Client: The target is mitogen-activated protein kinase kinase kinase 7-like, from Drosophila sulfurigaster albostrigata: MDNTEINVNFKDIKLLEWIGGGGFGEVHKGIWRIHGQKTDIAVKITTYDYRNEKNKDKIAVFRKIENLQKCIHPNIIRLYGVSKTSDNRICFILEYADCGSLYEFLHRTKREASFSERIDWMLQCAKALKYLHRKKIVHRSLSTRNLLLFDKYRVLKISDIYQVKKFRIVPDPYLAPEYWDTNEIYTEKCNIFSFGIIFLEVMFRKWLNNGKT

The starting minibinder is: MKRKEFRSFMFKFAREGFKAIQDFFKEMMKTNGEPTDEDEEALEEIDDVVKEMLDEMDDDDEEEEE

Co-folded model of the target and the binder:
Amino acid sequence: MDNTEINVNFKDIKLLEWIGGGGFGEVHKGIWRIHGQKTDIAVKITTYDYRNEKNKDKIAVFRKIENLQKCIHPNIIRLYGVSKTSDNRICFILEYADCGSLYEFLHRTKREASFSERIDWMLQCAKALKYLHRKKIVHRSLSTRNLLLFDKYRVLKISDIYQVKKFRIVPDPYLAPEYWDTNEIYTEKCNIFSFGIIFLEVMFRKWLNNGKT
Amino acid sequence: MKRKEFRSFMFKFAREGFKAIQDFFKEMMKTNGEPTDEDEEALEEIDDVVKEMLDEMDDDDEEEEE
Repeated sequence: MDNTEINVNFKDIKLLEWIGGGGFGEVHKGIWRIHGQKTDIAVKITTYDYRNEKNKDKIAVFRKIENLQKCIHPNIIRLYGVSKTSDNRICFILEYADCGSLYEFLHRTKREASFSERIDWMLQCAKALKYLHRKKIVHRSLSTRNLLLFDKYRVLKISDIYQVKKFRIVPDPYLAPEYWDTNEIYTEKCNIFSFGIIFLEVMFRKWLNNGKT
Repeated sequence: MKRKEFRSFMFKFAREGFKAIQDFFKEMMKTNGEPTDEDEEALEEIDDVVKEMLDEMDDDDEEEEE
């Protein structure tokens, strides 16, 4: 097996607290030492064991790497590199979202966002989605949980461009009905449906919070 | 709902339903506060981006017939 796509030595990463997990694996905050500088990162450790996985699982991991490497856009999470743990699990070295997810903002904090700030997030999301569409990349799990916030909540980036099926948790209302049959092929149209639902959630929650009649 | 009918519904919803959602919020903004000119421009830009994506998808679907 060719390991040429592993380009970050795990020794250069200081793994810190767990910040998320599930069927997709684990996500940790970390510090990456590169060229004498320390960079805050997110380390997404997959369940893929590079030595022992079947060809099908290897293809899924390489597809993630390929899609992430294609994407260079200010509103799409940047892949810094690929590493592997001491027990040979592939991990992605990603931008760290210092403001958490849009889901956490909307549902788990008491913070408020103005109507203008919410509109700006949706514009950033739309621009990123258009970019993915032109690259023929379909996001198989677009939701407020995969919209991450940076730079004092001013910048929004799409994360988790796709997920392998065994990382997926039960479908939610952001998914187009065709996905519910599990035999559906995802299309760019599914992402626009998801965007509409996200737009409603983001703008409606502001409206509900500011309703005074 | 058949798969073909669902795909037709998705196109109509994405193009027309999203615009209807935006129009509802523009009207709500007038009722509950005054939107800035920048807010209205941003909403219009979002609508333009969505329309552009939908138009490109329609063209791509026609080219894939071969």

Consultant: Every structure and binding effect here is computed, and none is an experimental finding.

Client: The first round swaps Ile21Leu, Phe25Leu and Asp60Ala. In binder helix 2, Ile21 touches target Phe199 and Leu200, and Phe25 touches Leu200, Met203 and Phe204. Asp60, in helix 3, pairs with target Lys136. Is this a weaker or stronger partner?

Consultant: Apparently neither, in the model, so the starting design remains the template. Both leucines stay on that hydrophobic patch. Ala60 loses the salt bridge, which may be dispensable.

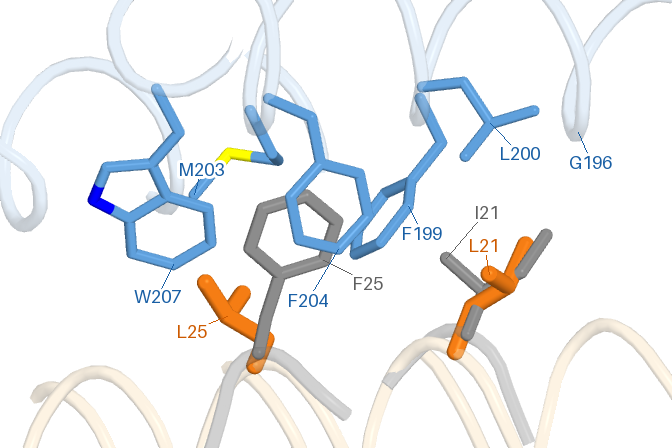
Phe25Leu and Ile21Leu near target Phe199, Leu200, Met203 and Phe204, with old side chains gray, new ones orange and target residues blue. Here and below, any dashes link polar atoms that lie close in one sampled model; only those that persist from model to model count as bonds in the text.

Client: Take Arg3Glu, Glu16Ala and Glu56Asp. In helix 1, Arg3 grazes target Glu184 and Glu16 has no steady partner. Glu56, in helix 3, pairs with target Arg134. Gain, loss or neutral?

Consultant: A predicted gain, and this becomes the template. Glu3 grazes target Arg205, Ala16 stays free, and Asp56 keeps the salt bridge. The pose shifts, with binder Phe6 reaching target Phe204 and Met10 moving from Phe193 to Ile197 and Leu200. That repacking may help, but no single swap can be credited.

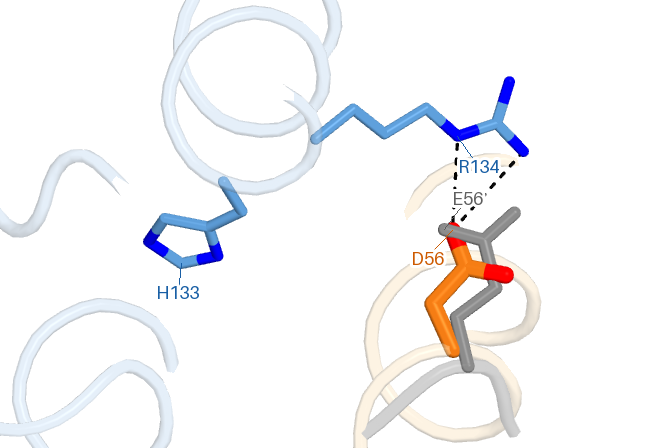
Glu56Asp beside target His133 and Arg134.

Client: What would you expect from Phe9Tyr and Asp39Pro? Phe9 rests on target Phe204. Asp39, in helix 3, hydrogen-bonds to target Ser116 and touches Ile119.

Consultant: Probably much weaker predicted binding, so the template stays. No reliable pose emerges. Proline cannot make that side-chain hydrogen bond and may disturb the helix, though tyrosine's added hydroxyl could also contribute.

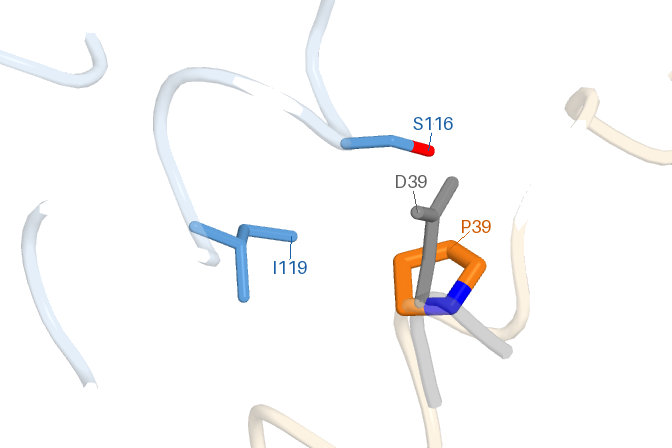
Asp39Pro beside target Ser116 and Ile119.

Client: Do Phe25Val and Val49Ile make a weaker or stronger partner? Phe25 now contacts target Phe199, Met203 and Phe204, while Val49, in helix 3, contacts Ala126 and Lys130.

Consultant: Stronger, the model suggests, and both swaps enter the template. Val25 keeps the same partners with less bulk, and Ile49 also reaches target Lys127, although binder Glu45 loses its salt bridge there. Together they may let the helices sit more snugly.

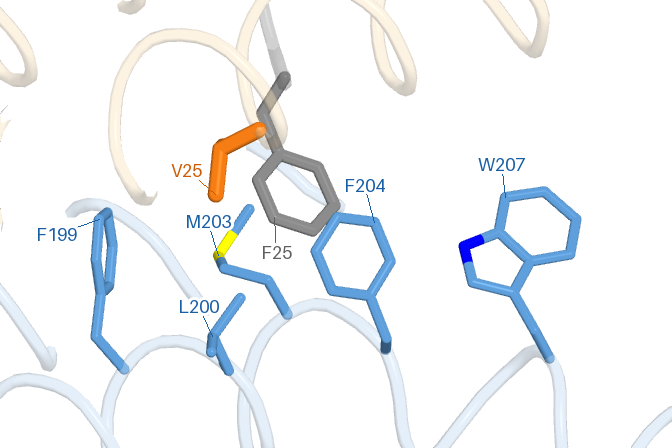
Phe25Val among target Phe199, Met203 and Phe204.

Client: Label Phe11Val, Arg15Glu and Leu54Asn as gain, loss or neutral. Phe11 lies against target Pro173, Pro177, Trp180, Phe193 and Ile197. Arg15 skims Pro177, Glu178 and Phe193, and Leu54 touches Ile192.

Consultant: Neutral, as predicted, leaving the template unchanged. Val11 retains only target Pro177, and Glu15 and Asn54 make glancing contact. The contacts don't explain why shedding so much packing costs so little.

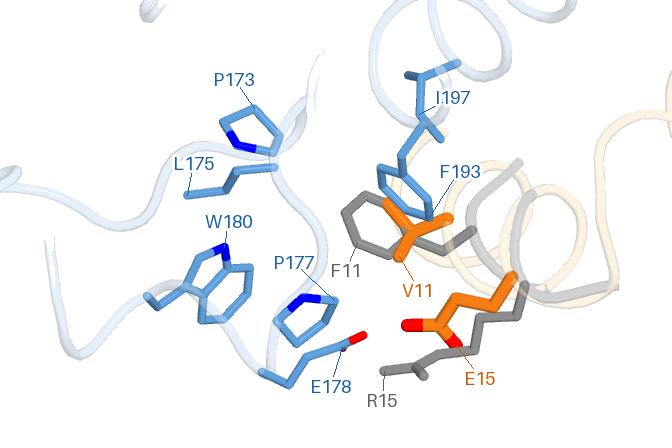
Phe11Val and Arg15Glu near target Pro173, Pro177, Trp180 and Phe193.

Client: What might Met29Ile and Asp61Glu do? Met29, in helix 2, touches target Phe115 and Ile119, and Asp61, in helix 3, pairs with Lys189.

Consultant: Probably nothing to predicted binding, so neither is kept. Both preserve their chemistry and their partners, which likely explains it.

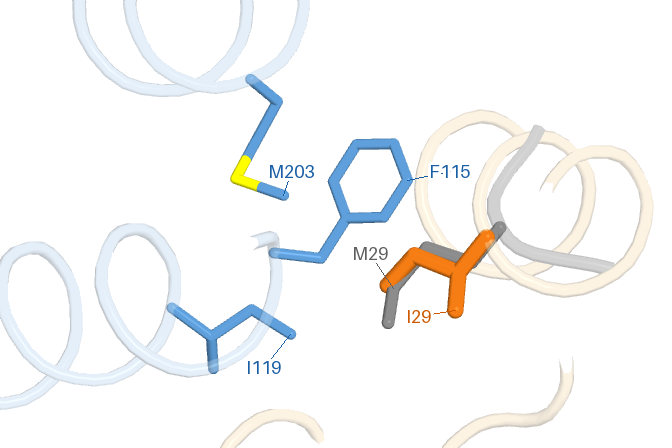
Met29Ile near target Phe115, Ile119 and Met203.

Client: Now Arg7Phe and Asp39Leu. Arg7, in helix 1, touches target Pro173, hydrogen-bonds to Tyr174 and pairs with Glu201, close to the like-charged Arg205. Asp39 still bonds to target Ser116. Weaker or stronger?

Consultant: Weaker, by prediction, and the template stands. Phe7 finds no steady partner, and other helix 1 contacts disappear. Leu39 touches target Ser116 and Ile119 without the hydrogen bond. Either lost polar attachment could be responsible.

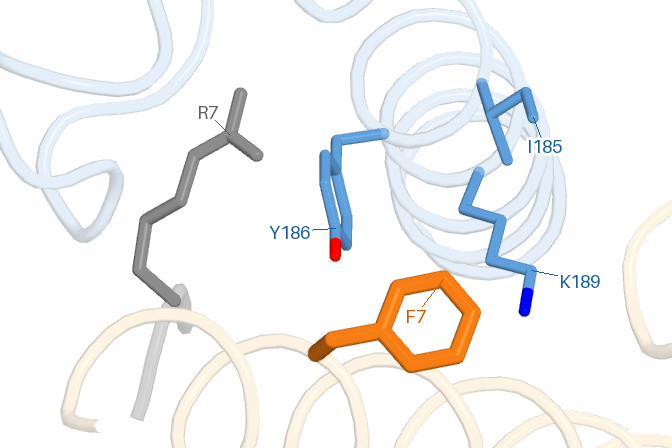
Arg7Phe with target Ile185, Tyr186 and Lys189, the old binder overlaid on the new pose.

Client: How would you label Met10Gln and Glu45Asp? Met10 lies on target Ile197, Leu200 and Glu201, and Glu45, in helix 3, on Leu123.

Consultant: Neutral in the model, so we keep the template. Gln10 still touches target Ile197 and Leu200 and hydrogen-bonds to the Ile197 backbone, perhaps compensating for its polarity. The shorter Asp45 only brushes Leu123.

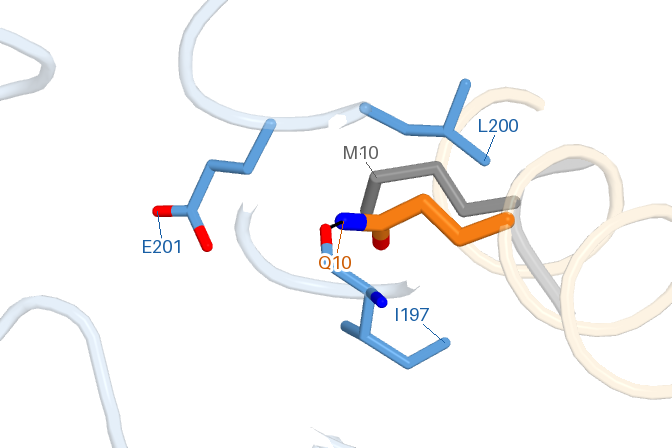
Met10Gln beside target Ile197, Leu200 and Glu201.

Client: What do you expect of Arg7Lys and Asp61Lys? Arg7 bonds to target Tyr174 and Glu201, and Asp61 to Lys189.

Consultant: Probably no change in predicted strength, and neither carries forward. Lys7 keeps only target Pro173, and Lys61 puts a like charge near Lys189. Those bonds thus seem optional, which hints that Asp39Leu mattered in the previous loss.

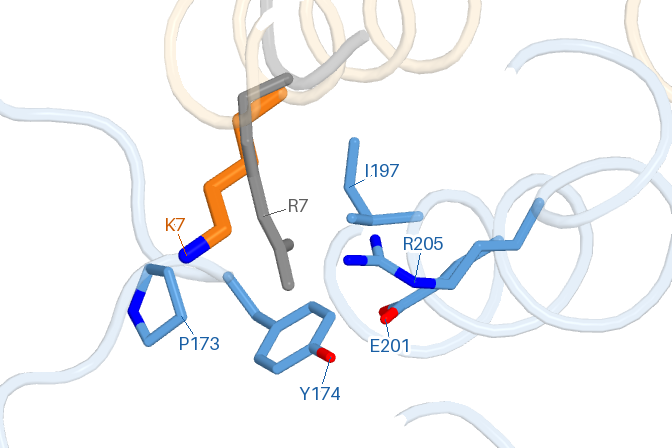
Arg7Lys near target Pro173, Tyr174, Glu201 and Arg205.

Client: Consider Ile21Ser, Ile46Phe and Asp56Met. Ile21 covers target Gly196, Phe199 and Leu200. Ile46, in helix 3, meets Met122, Leu123 and Phe195, and Asp56 now hydrogen-bonds to His133. A weaker or stronger partner?

Consultant: Far weaker, the predictions say, so the template stays. There is no trustworthy pose to inspect. Serine may leave a hydrophobic gap, phenylalanine may crowd its site, and methionine cannot replace aspartate's polar bonding. Their effects cannot be separated.

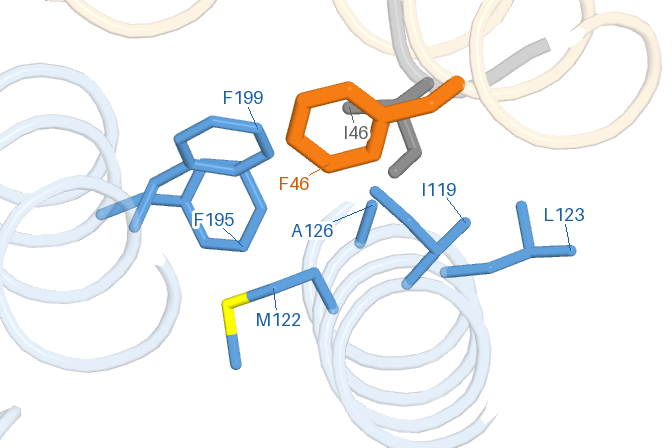
Ile46Phe among target Met122, Leu123, Phe195 and Phe199.

Client: Gain, loss or neutral for Arg15Tyr, Val25Ala and Asp58Glu? Arg15 skims target Pro177, Glu178 and Phe193. Val25 sits on Phe199, Met203 and Phe204, and Asp58, in helix 3, pairs with Lys189.

Consultant: A predicted loss, so all are dropped. The pose moves, Tyr15 and Glu58 lack steady partners, and Ala25 only grazes target Met203 and Phe204. Alanine may be too small to fill this patch.

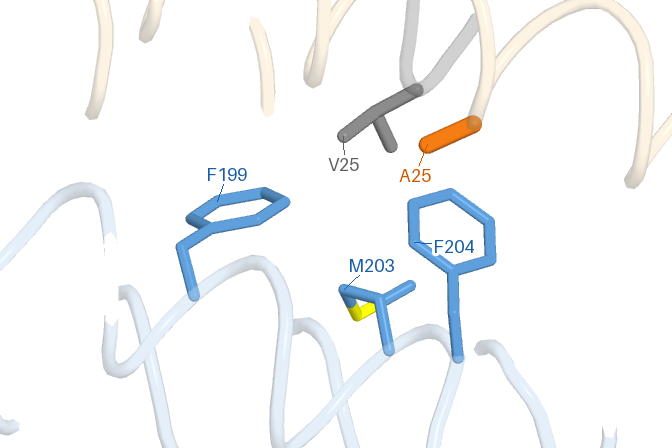
Val25Ala beside target Phe199, Met203 and Phe204.

Client: What would Phe13Ile and Ala42Lys do? Phe13, in helix 1, brushes target Leu200, and Ala42, in helix 3, brushes Ile119 and Leu123.

Consultant: Probably strengthen binding, by prediction, and this is the new template. Ile13 settles against target Leu200. Lys42 lays its hydrocarbon stem along Ile119 and Leu123 and forms a salt bridge with Asp120. Lysine seems suited to a greasy surface edged by an acid, though either swap may supply the gain.

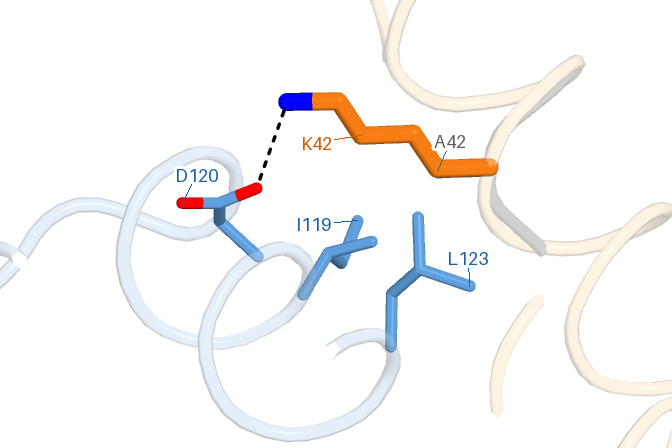
Ala42Lys near target Ile119, Asp120 and Leu123.

Client: Weaker or stronger with Val25Phe and Val50Leu? Val25 contacts target Phe199, Met203 and Phe204, and Val50, in helix 3, contacts Phe195.

Consultant: Weaker, as modelled, and the template holds. Phe25 leaves target Phe204 and reaches Phe115 and Ile119, while Leu50 adds Ile192. Binder Phe18 loses target Gly196, so the extra bulk may prop the surfaces apart.

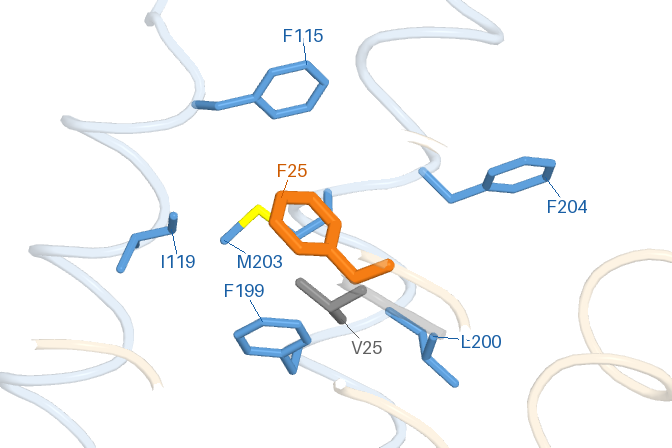
Val25Phe near target Phe115, Ile119, Phe199, Met203 and Phe204.

Client: Label Phe11Leu, Phe24Thr and Val25Phe. Phe11 touches target Pro173, Pro177, Phe193 and Ile197. Phe24, in helix 2, covers Leu200 and Phe204, beside Val25's patch.

Consultant: A computed loss, so none is kept. Leu11 retains only target Phe193, Thr24 has no steady contact, and Phe25 trades Phe199 for Phe115. Restoring Phe25 again accompanies a loss, suggesting it is too bulky, though losing the Phe24 ring could also matter.

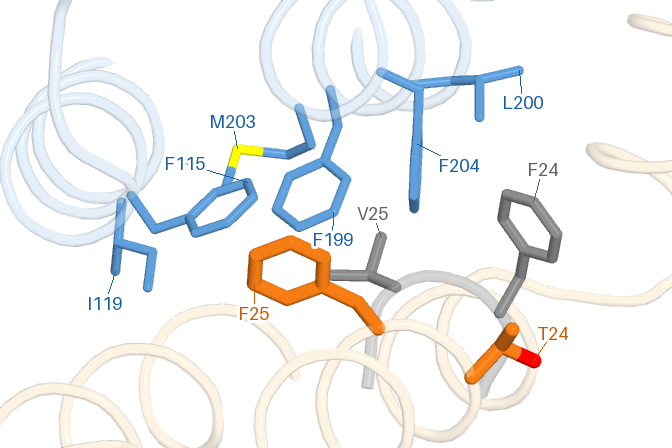
Val25Phe and Phe24Thr near target Phe115, Leu200, Met203 and Phe204.

Client: And what do you expect from Met28Leu and Glu62Arg? Met28, in helix 2, touches target Phe204, and Glu62, in helix 3, has no steady partner.

Consultant: Probably nothing, according to the model, so the template stays. Leu28 adds target Met203 and Trp207, but binder Val25 loses Phe204 and Leu43 loses Phe199, perhaps cancelling the benefit. Arg62 remains unengaged.

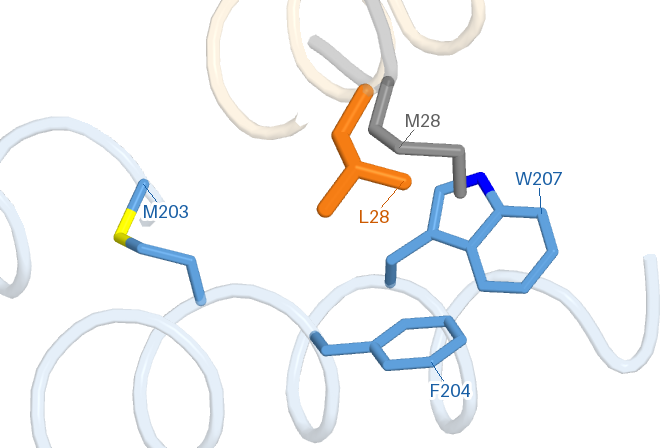
Met28Leu beside target Met203, Phe204 and Trp207.

Client: Which design is best overall?

Consultant: The twelfth round's, carrying Arg3Glu, Phe13Ile, Glu16Ala, Phe25Val, Ala42Lys, Val49Ile and Glu56Asp. It is predicted to bind far better than the start, with a confidently modelled interface: MKEKEFRSFMFKIARAGFKAIQDFVKEMMKTNGEPTDEDEEKLEEIDDIVKEMLDDMDDDDEEEEE

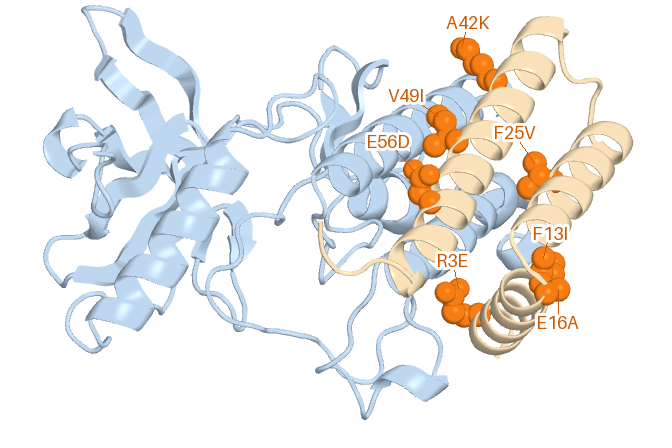
The final complex, target pale blue and binder pale orange, with side chains that differ from the start as orange spheres.

Client: What does this target want from a binder?

Consultant: The predictions favor well-fitted hydrophobic side chains across the target surface from Ile192 to Phe204, supplied by binder Ile13, Phe18, Ile21, Phe24 and Val25. Binder Ile46, Ile49, Val50 and Met53 extend that packing over target Phe195 and the helix from Met122 to His133. At the edges, they favor binder Asp39 bonding to target Ser116, and Lys42 reaching Asp120. The charge pairs at binder positions 7, 60 and 61 look less important.

Position 25 seems to suit a medium aliphatic residue over alanine or phenylalanine. Proline or leucine at 39, serine at 21, threonine at 24 and extra bulk at 46 or 50 all appear in predicted losses. Each comes with other swaps, so these cautions remain inferences.